Reshaping a nanobody against a DUF2262 protein

The target is a DUF2262 domain-containing protein from Bacteroidota, and the sequence used may be just one domain of it. The binder is a nanobody, numbered sequentially along its chain rather than by an antibody scheme. All structures and changes in binding described here were computed, and none was measured.

Target sequence: MKKELANPPSNERDRELWMQHGAGYIIFENIRKYAIDRLPAEIDENLREAHLKTIDNTIYGMMMQMDGIFDPLENENYHLALQTTIVLYEDGEVIEELNTLDGDGMCMGFHGWMENDFGNDEIVNH

Starting nanobody: QVQLQESGGGLVQAGGSLRLSCAASGSDFEDYFMGWYRQAPGKQREFVAISYSTFRKYAGSVKGRFTISRDNAKNTVYLQMNSLEPEDTAVYYCNVIYDLKSYWGQGTQVTVSA

Co-folded model of the target and the binder:
């Protein structure tokens, strides 16, 4: 089901947090939901829990990468980085960007998103 | 199960310093994400600092003033808070993330008077 984005908060700090929660929302509604939907419909409860843990460990590892936690892939002269930027568009134009290296932590948000807590400001309209 | 004990809070004048401590139980301390959150009255709990191995991350509002550190021998994380401002007044919570689970201390009050 398609969801409609709520309007961003006007306060800059609130909007920064809202963008980070929005990124979590996108990952949970697309990546996590896709992985869970691939599980067999008739599966033993213990095996389902093990698969869910594997899915969530994979997503958490992605969050750690977005936060810059892992050691860099580098040598004496070169550094290869995988970076993630959350981009807010208004009428097709970029109006704000947030590199996840500079945010409050995707890993920190993960635990709230697991409990359907995406912060004080709505991500999507009803 | 991880149990946490915070200490070091108190009343301090603006410009002063405090050092918070959080001791964690368990044998897997090296695998713990450990850090600090804070909550002022009427506000949502906000991130302050986190550490994992040699990785450190700070909220923008505390960068340059607060330093998080770890003592692996004592299974303890510290938050050195310098140049404290009245806006730093909050209950400070120790947090551990381990094995996809989050554990919280009971909190310690920090009050910064003008």
């Amino acid at each position: 089901m398609k969801k409609e984005l709520a309007n961003p908060p006007s306060n800059e700090r609130d909007r920064e947090l809202w963008m980070q929660h929005g990124a979590g929302y996108i990952i949970f509604e697309n990546i996590r939901k896709y992985a869970i939907d691939r599980l067999p419909a008739e599966i033993d409860e213990n095996l389902r829990e093990a698969h869910l843990k594997t899915i969530d460990n994979t997503i958490y590892g992605m969050m750690m990468q977005m936060d810059g936690i892992f050691d860099p892939l580098e040598n004496e002269n070169y550094h290869l980085a995988l970076q993630t930027t959350i981009v807010l568009y208004e009428d097709g134009e970029v109006i704000e960007e947030l590199n996840t290296l500079d945010g409050d932590g995707m890993c920190m948000g993960f635990h709230g998103w697991m409990e359907n807590d995406f912060g004080n400001d709505e991500i999507v309209n009803h | 199960q991880v149990q946490l004990q915070e200490s070091g809070g108190g009343l301090v004048q603006a410009g002063g310093s405090l050092r918070l401590s959080c001791a964690a139980s368990g044998s897997d301390f090296e695998d713990y994400f450990m850090g600090w959150y804070r909550q002022a009255p009427g506000k949502q709990r906000e991130f302050v600092a986190i550490s994992y191995s040699t990785f450190r991350k700070y909220a923008g509002s505390v960068k340059g003033r607060f330093t998080i550190s770890r003592d692996n021998a004592k299974n303890t994380v510290y938050l050195q808070m310098n140049s404290l401002e009245p806006e730093d007044t909050a209950v400070y919570y120790c947090n551990v993330i381990y094995d996809l689970k989050s554990y919280w201390g009971q909190g310690t009050q920090v009050t910064v008077s003008a």

The site combined helices and loops. The target's helices supplied Lys53, Asp56, Asn57, Tyr60 and Met64, along with Cys107, Met108, Phe110 and His111, while its loops supplied the stretches around Ile69 and Asp104. The nanobody's CDR3 lay against the helices, CDR1 met Tyr60, Met64 and Ile69, and CDR2 and the framework reached the loops. Each mutant was made from the best design so far, called the working design, and compared with it. All swaps were in the nanobody.

For F33G/D99N/L100T, the model expected binding to fall sharply. The nanobody's Phe33 had rested against the target's Tyr60, Met64 and Ile69, its Asp99 had formed a salt bridge with target Lys53, and its Leu100 had nestled among target Lys53, Asp56, Asn57, Tyr60 and Phe110. The mutant could not be placed reliably, so its contacts were unknown. Losing a charge and much hydrophobic surface at once was a plausible cause.

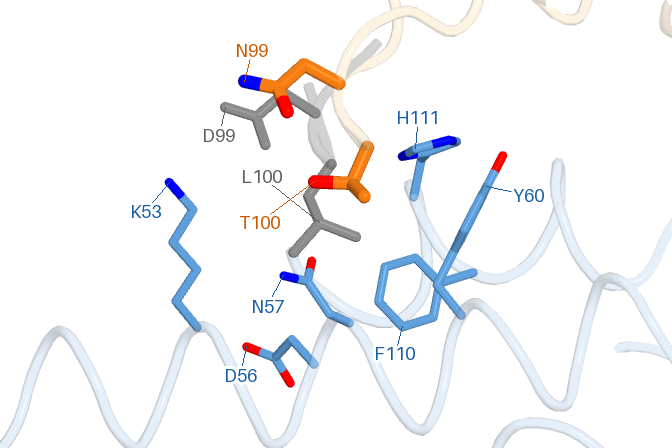
L100T and D99N near target Lys53, Tyr60 and Phe110, with old side chains in gray, new ones in orange and target residues in blue. In every panel, a dashed line is a polar contact in that particular model; the text counts only contacts that most of the models share.

The F55V/I97Q variant was predicted to bind more strongly than the starting nanobody. In CDR2, Val55 kept the contact with target Ile69 but gave up the one with Gly68. In CDR3, Ile97 had leaned on the target's Met108 and His111, whereas Gln97 hydrogen-bonded to its Tyr60 and His111. An amide can satisfy such polar ring groups as a hydrocarbon cannot, although its share of the gain was not isolated. Framework residues Tyr37 and Gln44 also gained hydrogen bonds, and this mutant became the working design.

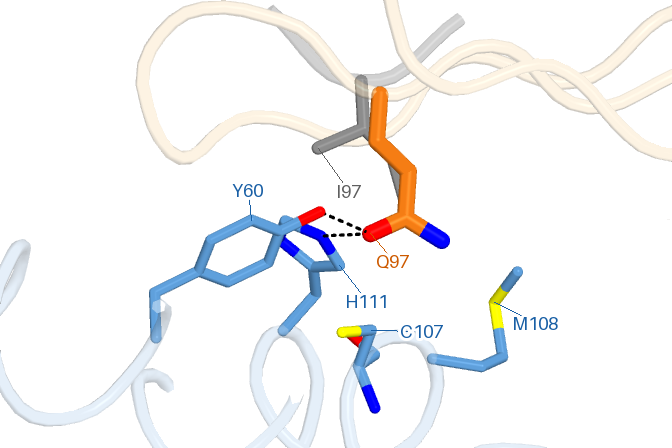
I97Q beside target Tyr60, Met108 and His111.

Given D99E/L100W, the nanobody was expected to bind much worse. Its Glu99 kept the negative charge but only grazed target Lys53, losing the salt bridge. Its Trp100 met the target's Asn57, Tyr60 and Phe110 but no longer Lys53 or Asp56. Both side chains had grown, which suggested that this end of CDR3 needed the right reach as well as the right chemistry.

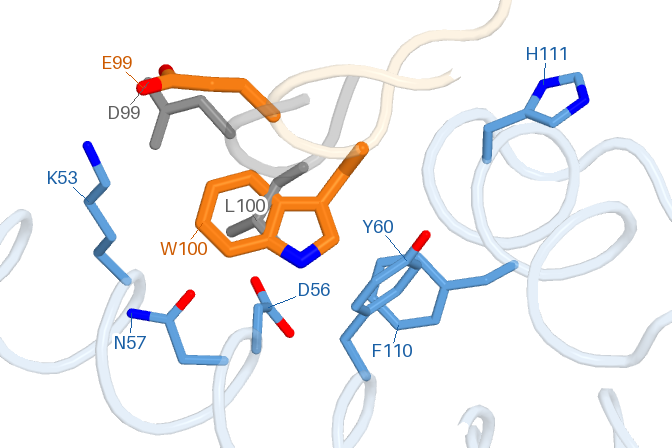
L100W and D99E near target Lys53, Asn57, Tyr60 and Phe110.

For K57Y, the model expected a steep drop in binding. Lys57 in CDR2 had hydrogen-bonded to the backbone of the target's Asp67 and Leu101, and with tyrosine there, no trustworthy complex emerged. A flexible lysine can offer its amino group to several carbonyls at once, a job that a rigid ring probably could not take over.

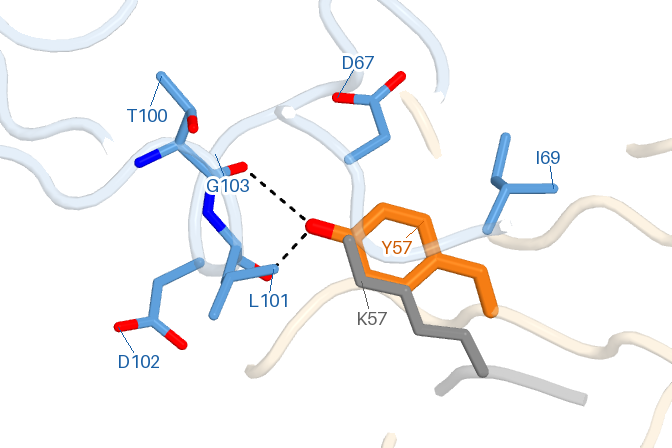
K57Y beside target Asp67, Ile69 and Leu101.

The S53D/D99F variant was predicted to show weaker binding than the working design. Ser53 in CDR2 had only brushed target Asp71, and aspartate put a second negative charge beside it. In CDR3, Phe99 traded the salt bridge with target Lys53 for contact with Asn57, while the neighboring Leu100 slipped off target Asn57 and Tyr60. Either the repulsion or the lost pairing could have been responsible.

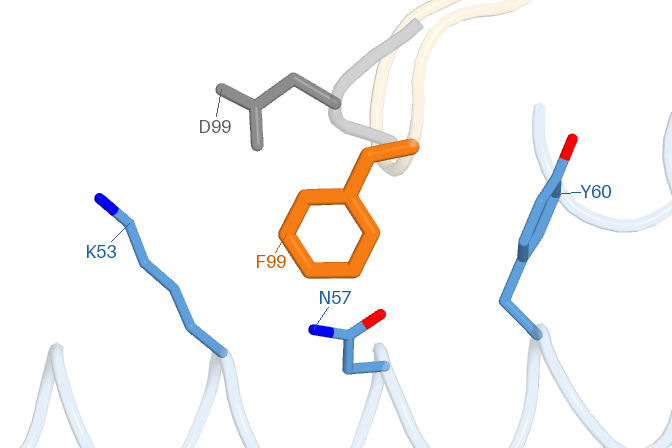
D99F near target Lys53, Asn57 and Tyr60.

With F33L, the nanobody was predicted to bind better. In the working design, Phe33 of CDR1 sat against the target's Ile69 and Cys107, and leucine kept both partners. Elsewhere, the nanobody's Ser53 gained a hydrogen bond to target Asp71 and its Gln97 reached target Met108, though hydrogen bonds from the framework to target Asp104 were lost. The smaller hydrophobic side chain may have let the surrounding loops settle more closely. This swap was carried forward.

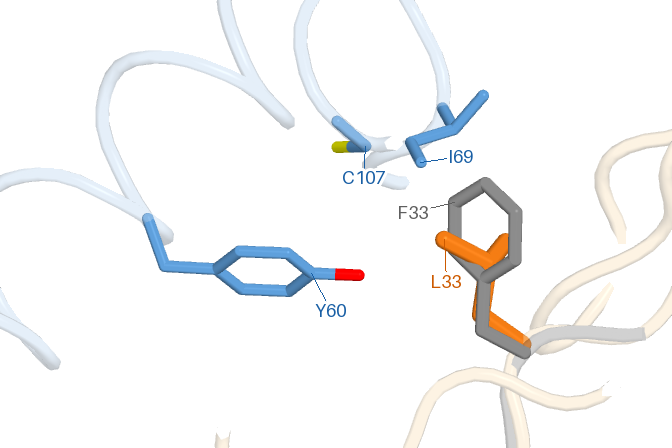
F33L beside target Tyr60, Ile69 and Cys107.

For V55F/Q97I, the model expected binding to fall a long way. These swaps restored the original residues, now alongside Leu33. The nanobody's Phe55 regained target Gly68, and its Ile97 touched target Tyr60, Met108 and His111 but could form neither of glutamine's hydrogen bonds. Ser53 and Thr54 in CDR2 also lost their bonds to target Asp71. The result supported Val55 and Gln97 as a pair, still without separating them.

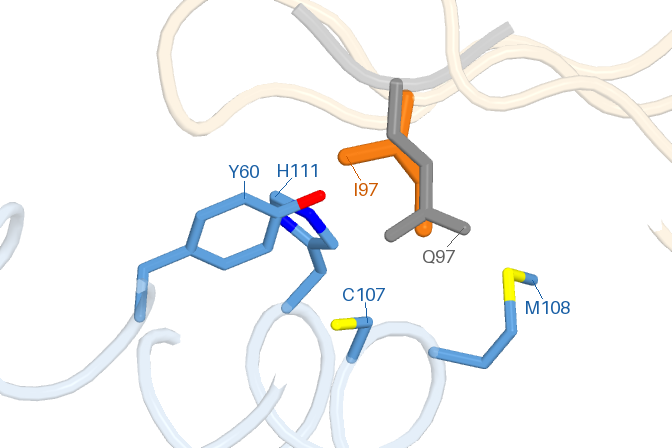
Q97I among target Tyr60, Cys107, Met108 and His111.

The L33R/S53D variant was predicted to bind more weakly than the working design. Arg33 in CDR1 kept the target's Ile69 and Cys107, reached Met64 and hydrogen-bonded to Tyr60. Asp53 in CDR2, however, replaced a hydrogen bond to target Asp71 with a close approach of like charges. That repulsion, or the cost of burying arginine among largely nonpolar residues, may have outweighed the added contacts.

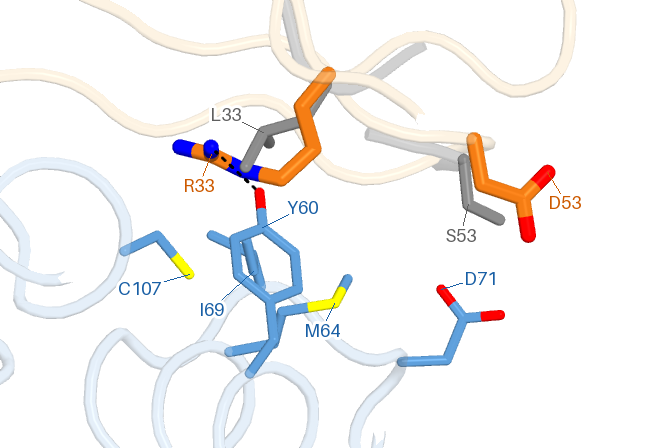
L33R and S53D near target Tyr60, Met64, Ile69 and Asp71.

Given Y52W/Q97L, the nanobody was expected to bind far worse. Tyr52 in CDR2 had lain against the target's Met64 and Phe70, and tryptophan exchanged Phe70 for Ile69. Leu97 in CDR3 filled the space among target Tyr60, Cys107, Met108 and His111 but made no hydrogen bonds. As with isoleucine, filling that space seemed insufficient, though the bulky tryptophan may also have hurt.

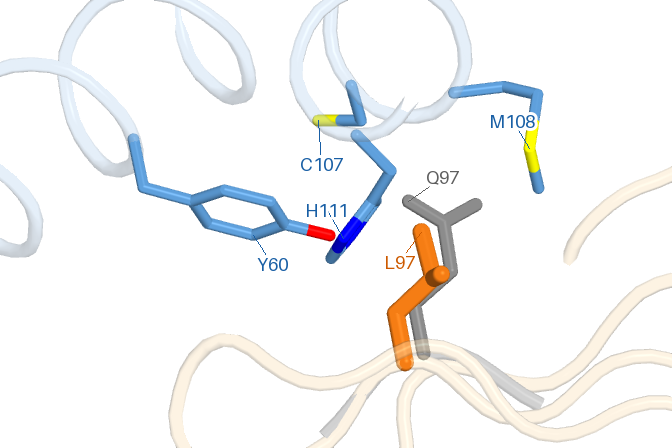
Q97L among target Tyr60, Cys107, Met108 and His111.

For D31E/M34V/S102L, the model expected binding to rise. Positions 31 and 34 in CDR1 had no lasting contact with the target before or after. In CDR3, Ser102 had touched only target His111, while leucine also reached Met108, a natural partner for a hydrophobic side chain. The nanobody's Tyr37 regained its hydrogen bond to the backbone of target Asp104, and its Asn95 lost touch with target Met108. Leu102 offered the most direct explanation, but indirect help from CDR1 remained possible. All three swaps entered the working design.

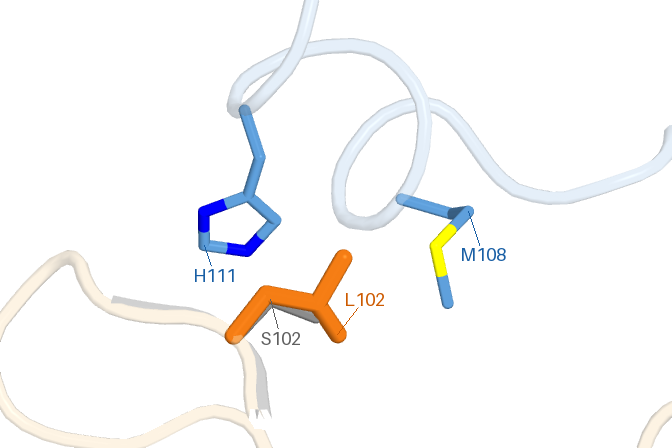
S102L beside target Met108 and His111.

The S53N variant was predicted to bind on par with the working design. Asparagine in CDR2 hydrogen-bonded to target Asp71 just as serine had, suggesting that either small, neutral donor could serve. With nothing gained, Ser53 stayed.

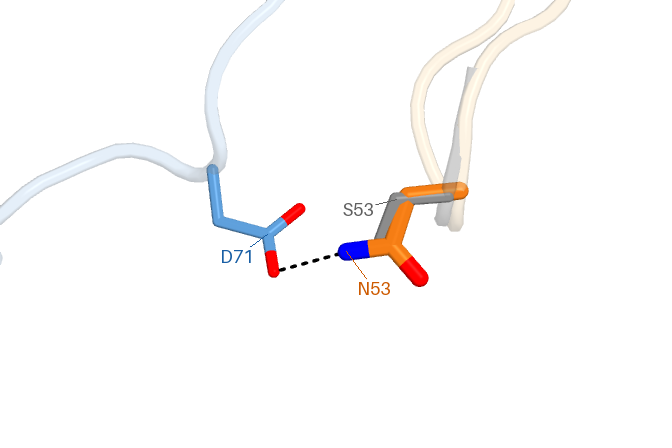
S53N beside target Asp71.

With Y52H, the nanobody was expected to bind no differently. Histidine in CDR2 kept target Met64, lost Phe70 and added a hydrogen bond to the backbone of Ile69. Framework Arg45 also lost its backbone hydrogen bond to target Arg13. The gains and losses apparently balanced, and Tyr52 was retained.

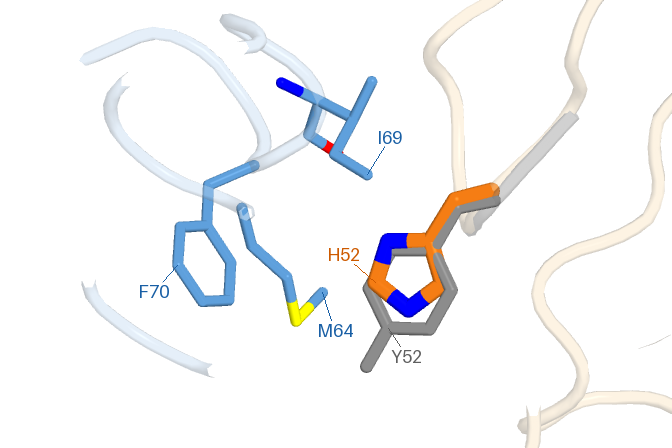
Y52H near target Met64, Ile69 and Phe70.

For I50L/D99T/L100V, the model expected a large loss of binding. Leu50 in CDR2 made firmer contact with target Ile69 than isoleucine had, but Thr99 in CDR3 could not form the salt bridge with target Lys53. The shorter Val100 kept target Asp56 and Phe110 and gained a backbone hydrogen bond to His111, yet lost Lys53, Asn57 and Tyr60. The weakened CDR3 contacts were the likeliest cause.

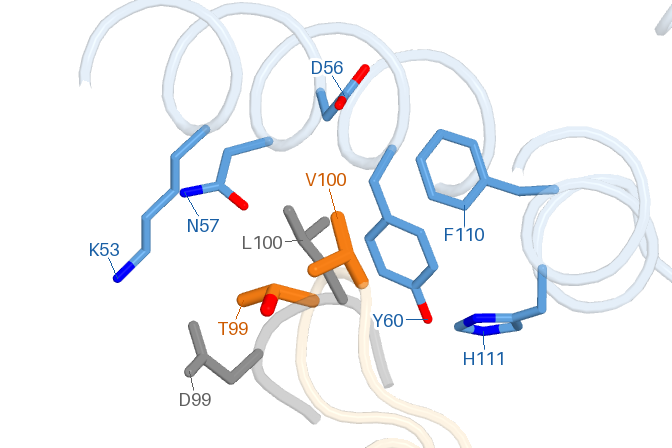
L100V and D99T near target Lys53, Asp56, Phe110 and His111.

The K101G variant was predicted to bind less strongly than the working design. Lysine and glycine at this CDR3 position both only skimmed target His111. The bond from framework Arg45 to target Arg13 disappeared, but Y52H had lost it without penalty, so the contacts did not explain the result. Glycine may have loosened the loop, or the lysine's charge may have helped against this acidic target.

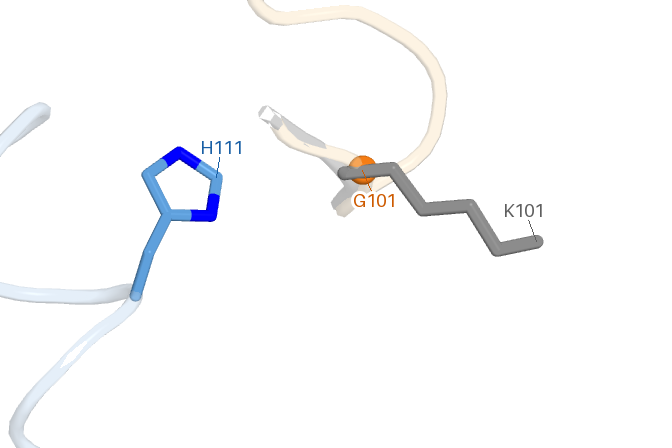
K101G near target His111.

Given L100Y, the nanobody was expected to bind much worse. Tyrosine in CDR3 kept all of leucine's target partners, Lys53, Asp56, Asn57, Tyr60 and Phe110, and added a backbone hydrogen bond to His111. The only bond lost was again that from framework Arg45. The contacts gave no clear reason for so large an effect, but this lone swap suggested that the hollow suited leucine's shape better than a long, flat ring.

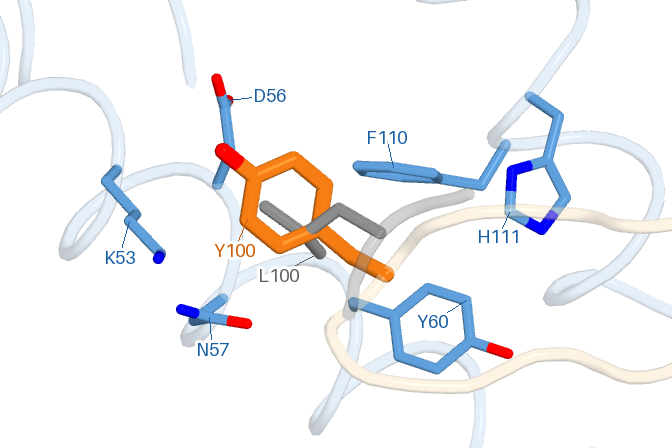
L100Y among target Lys53, Asp56, Asn57, Tyr60 and Phe110.

For L33F/L102K, the model expected binding to drop sharply. Phe33 in CDR1 touched the same target Ile69 and Cys107 as leucine, while Lys102 in CDR3 kept target His111 but let go of Met108. The nanobody's Tyr52 also lost target Phe70. Phenylalanine had already ranked below leucine at position 33, and a charged residue beside the methionine may have added to the cost.

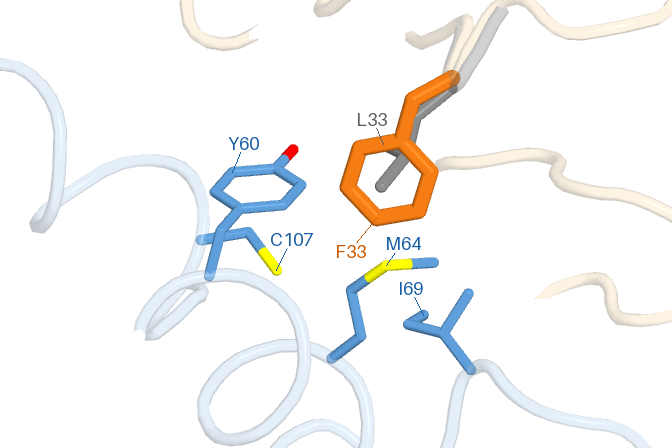
L33F near target Tyr60, Met64, Ile69 and Cys107.

The I50P/Y52R/L102S variant was predicted to show far weaker binding than the working design. In CDR2, Pro50 lost even a faint touch on target Ile69, and Arg52 gave up target Met64 and Phe70. The loop shifted toward target Gly68, and its Ser53 and Thr54 released target Asp71. In CDR3, Ser102 no longer reached target Met108. Proline may have distorted CDR2, but no one swap could be blamed.

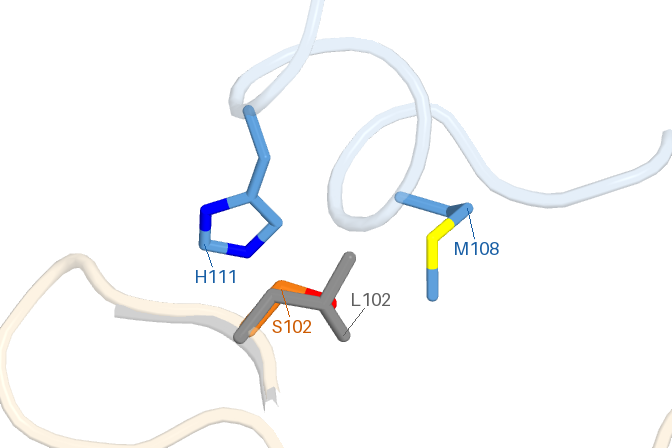
L102S beside target Met108 and His111.

With S53I/K101M/L102I, the nanobody was predicted to bind worse. Ile53 in CDR2 had no donor to offer target Asp71 and made no lasting contact. In CDR3, Met101 only grazed target His111, as lysine had, and Ile102 kept target Met108 and His111. The missing hydrogen bond was the visible loss, though removing Lys101 had been unfavorable before and may have mattered here too.

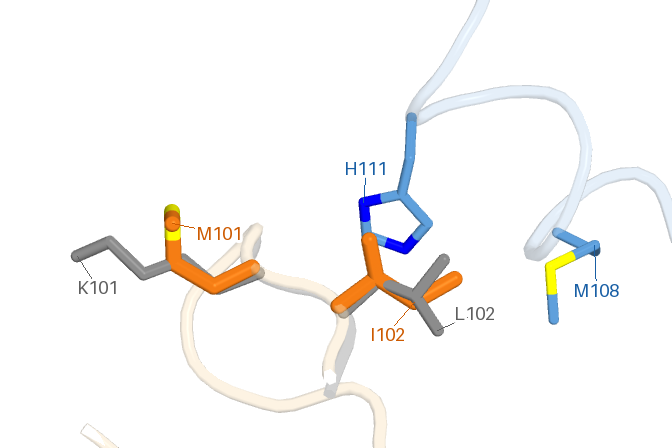
L102I and K101M near target Met108 and His111.

For Y52Q, the model expected binding to hold. Glutamine in CDR2 stayed against target Met64 and exchanged Phe70 for Ile69. Like histidine, it stood in for tyrosine at no apparent cost, suggesting that the Phe70 contact was dispensable. The working design was left unchanged.

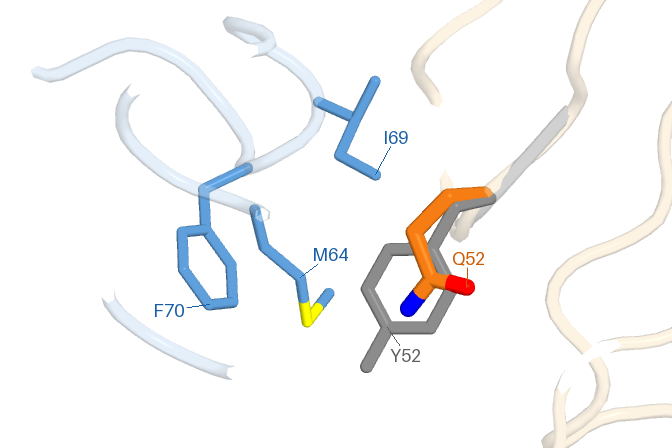
Y52Q near target Met64, Ile69 and Phe70.

The best design overall carried D31E/F33L/M34V/F55V/I97Q/S102L. It was predicted to bind far better than the starting nanobody, with a confidently modelled interface.

Final nanobody: QVQLQESGGGLVQAGGSLRLSCAASGSDFEEYLVGWYRQAPGKQREFVAISYSTVRKYAGSVKGRFTISRDNAKNTVYLQMNSLEPEDTAVYYCNVQYDLKLYWGQGTQVTVSA

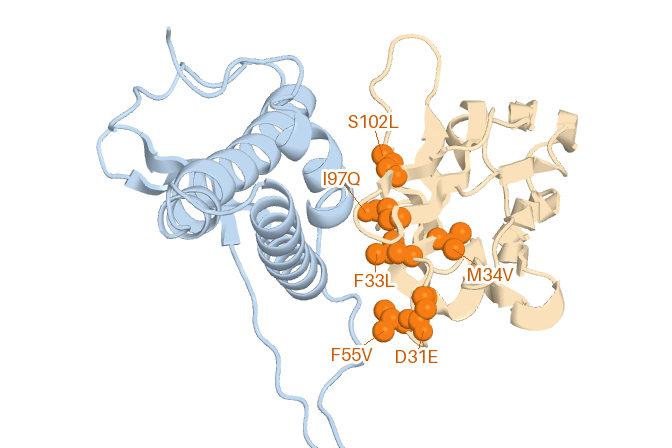
The whole final complex, with the target in pale blue, the nanobody in pale orange and the side chains that differ from the start as orange spheres.

Against this target's helices, the predictions favored a closely fitted CDR3. Its Gln97 hydrogen-bonded to target Tyr60 and His111, its Asp99 paired with target Lys53, its Leu100 sat between target Asn57, Tyr60 and Phe110, and its Leu102 covered target Met108. Leucine over tyrosine at position 100 and lysine over glycine at 101 were established by single swaps, while the other CDR3 preferences were inferred from combined ones.

Near the target's loops, the predictions favored modest hydrophobic side chains at nanobody positions 33 and 55, leucine and valine, against target Ile69. They also favored a small neutral donor at 53 for target Asp71, and lysine at 57 for the backbone of target Asp67 and Leu101. Nanobody position 52 accepted tyrosine, histidine or glutamine against target Met64. Framework residues Tyr37, Gln44, Arg45, Phe47 and Trp104 extended the interface but were never swapped.

The changes to avoid, on these predictions, were aromatic rings at nanobody positions 33, 57 and 100, and glycine at 101. Less certainly, they included hydrocarbon side chains at 97, any replacement of Asp99, polar residues at 102 and a negative charge facing target Asp71.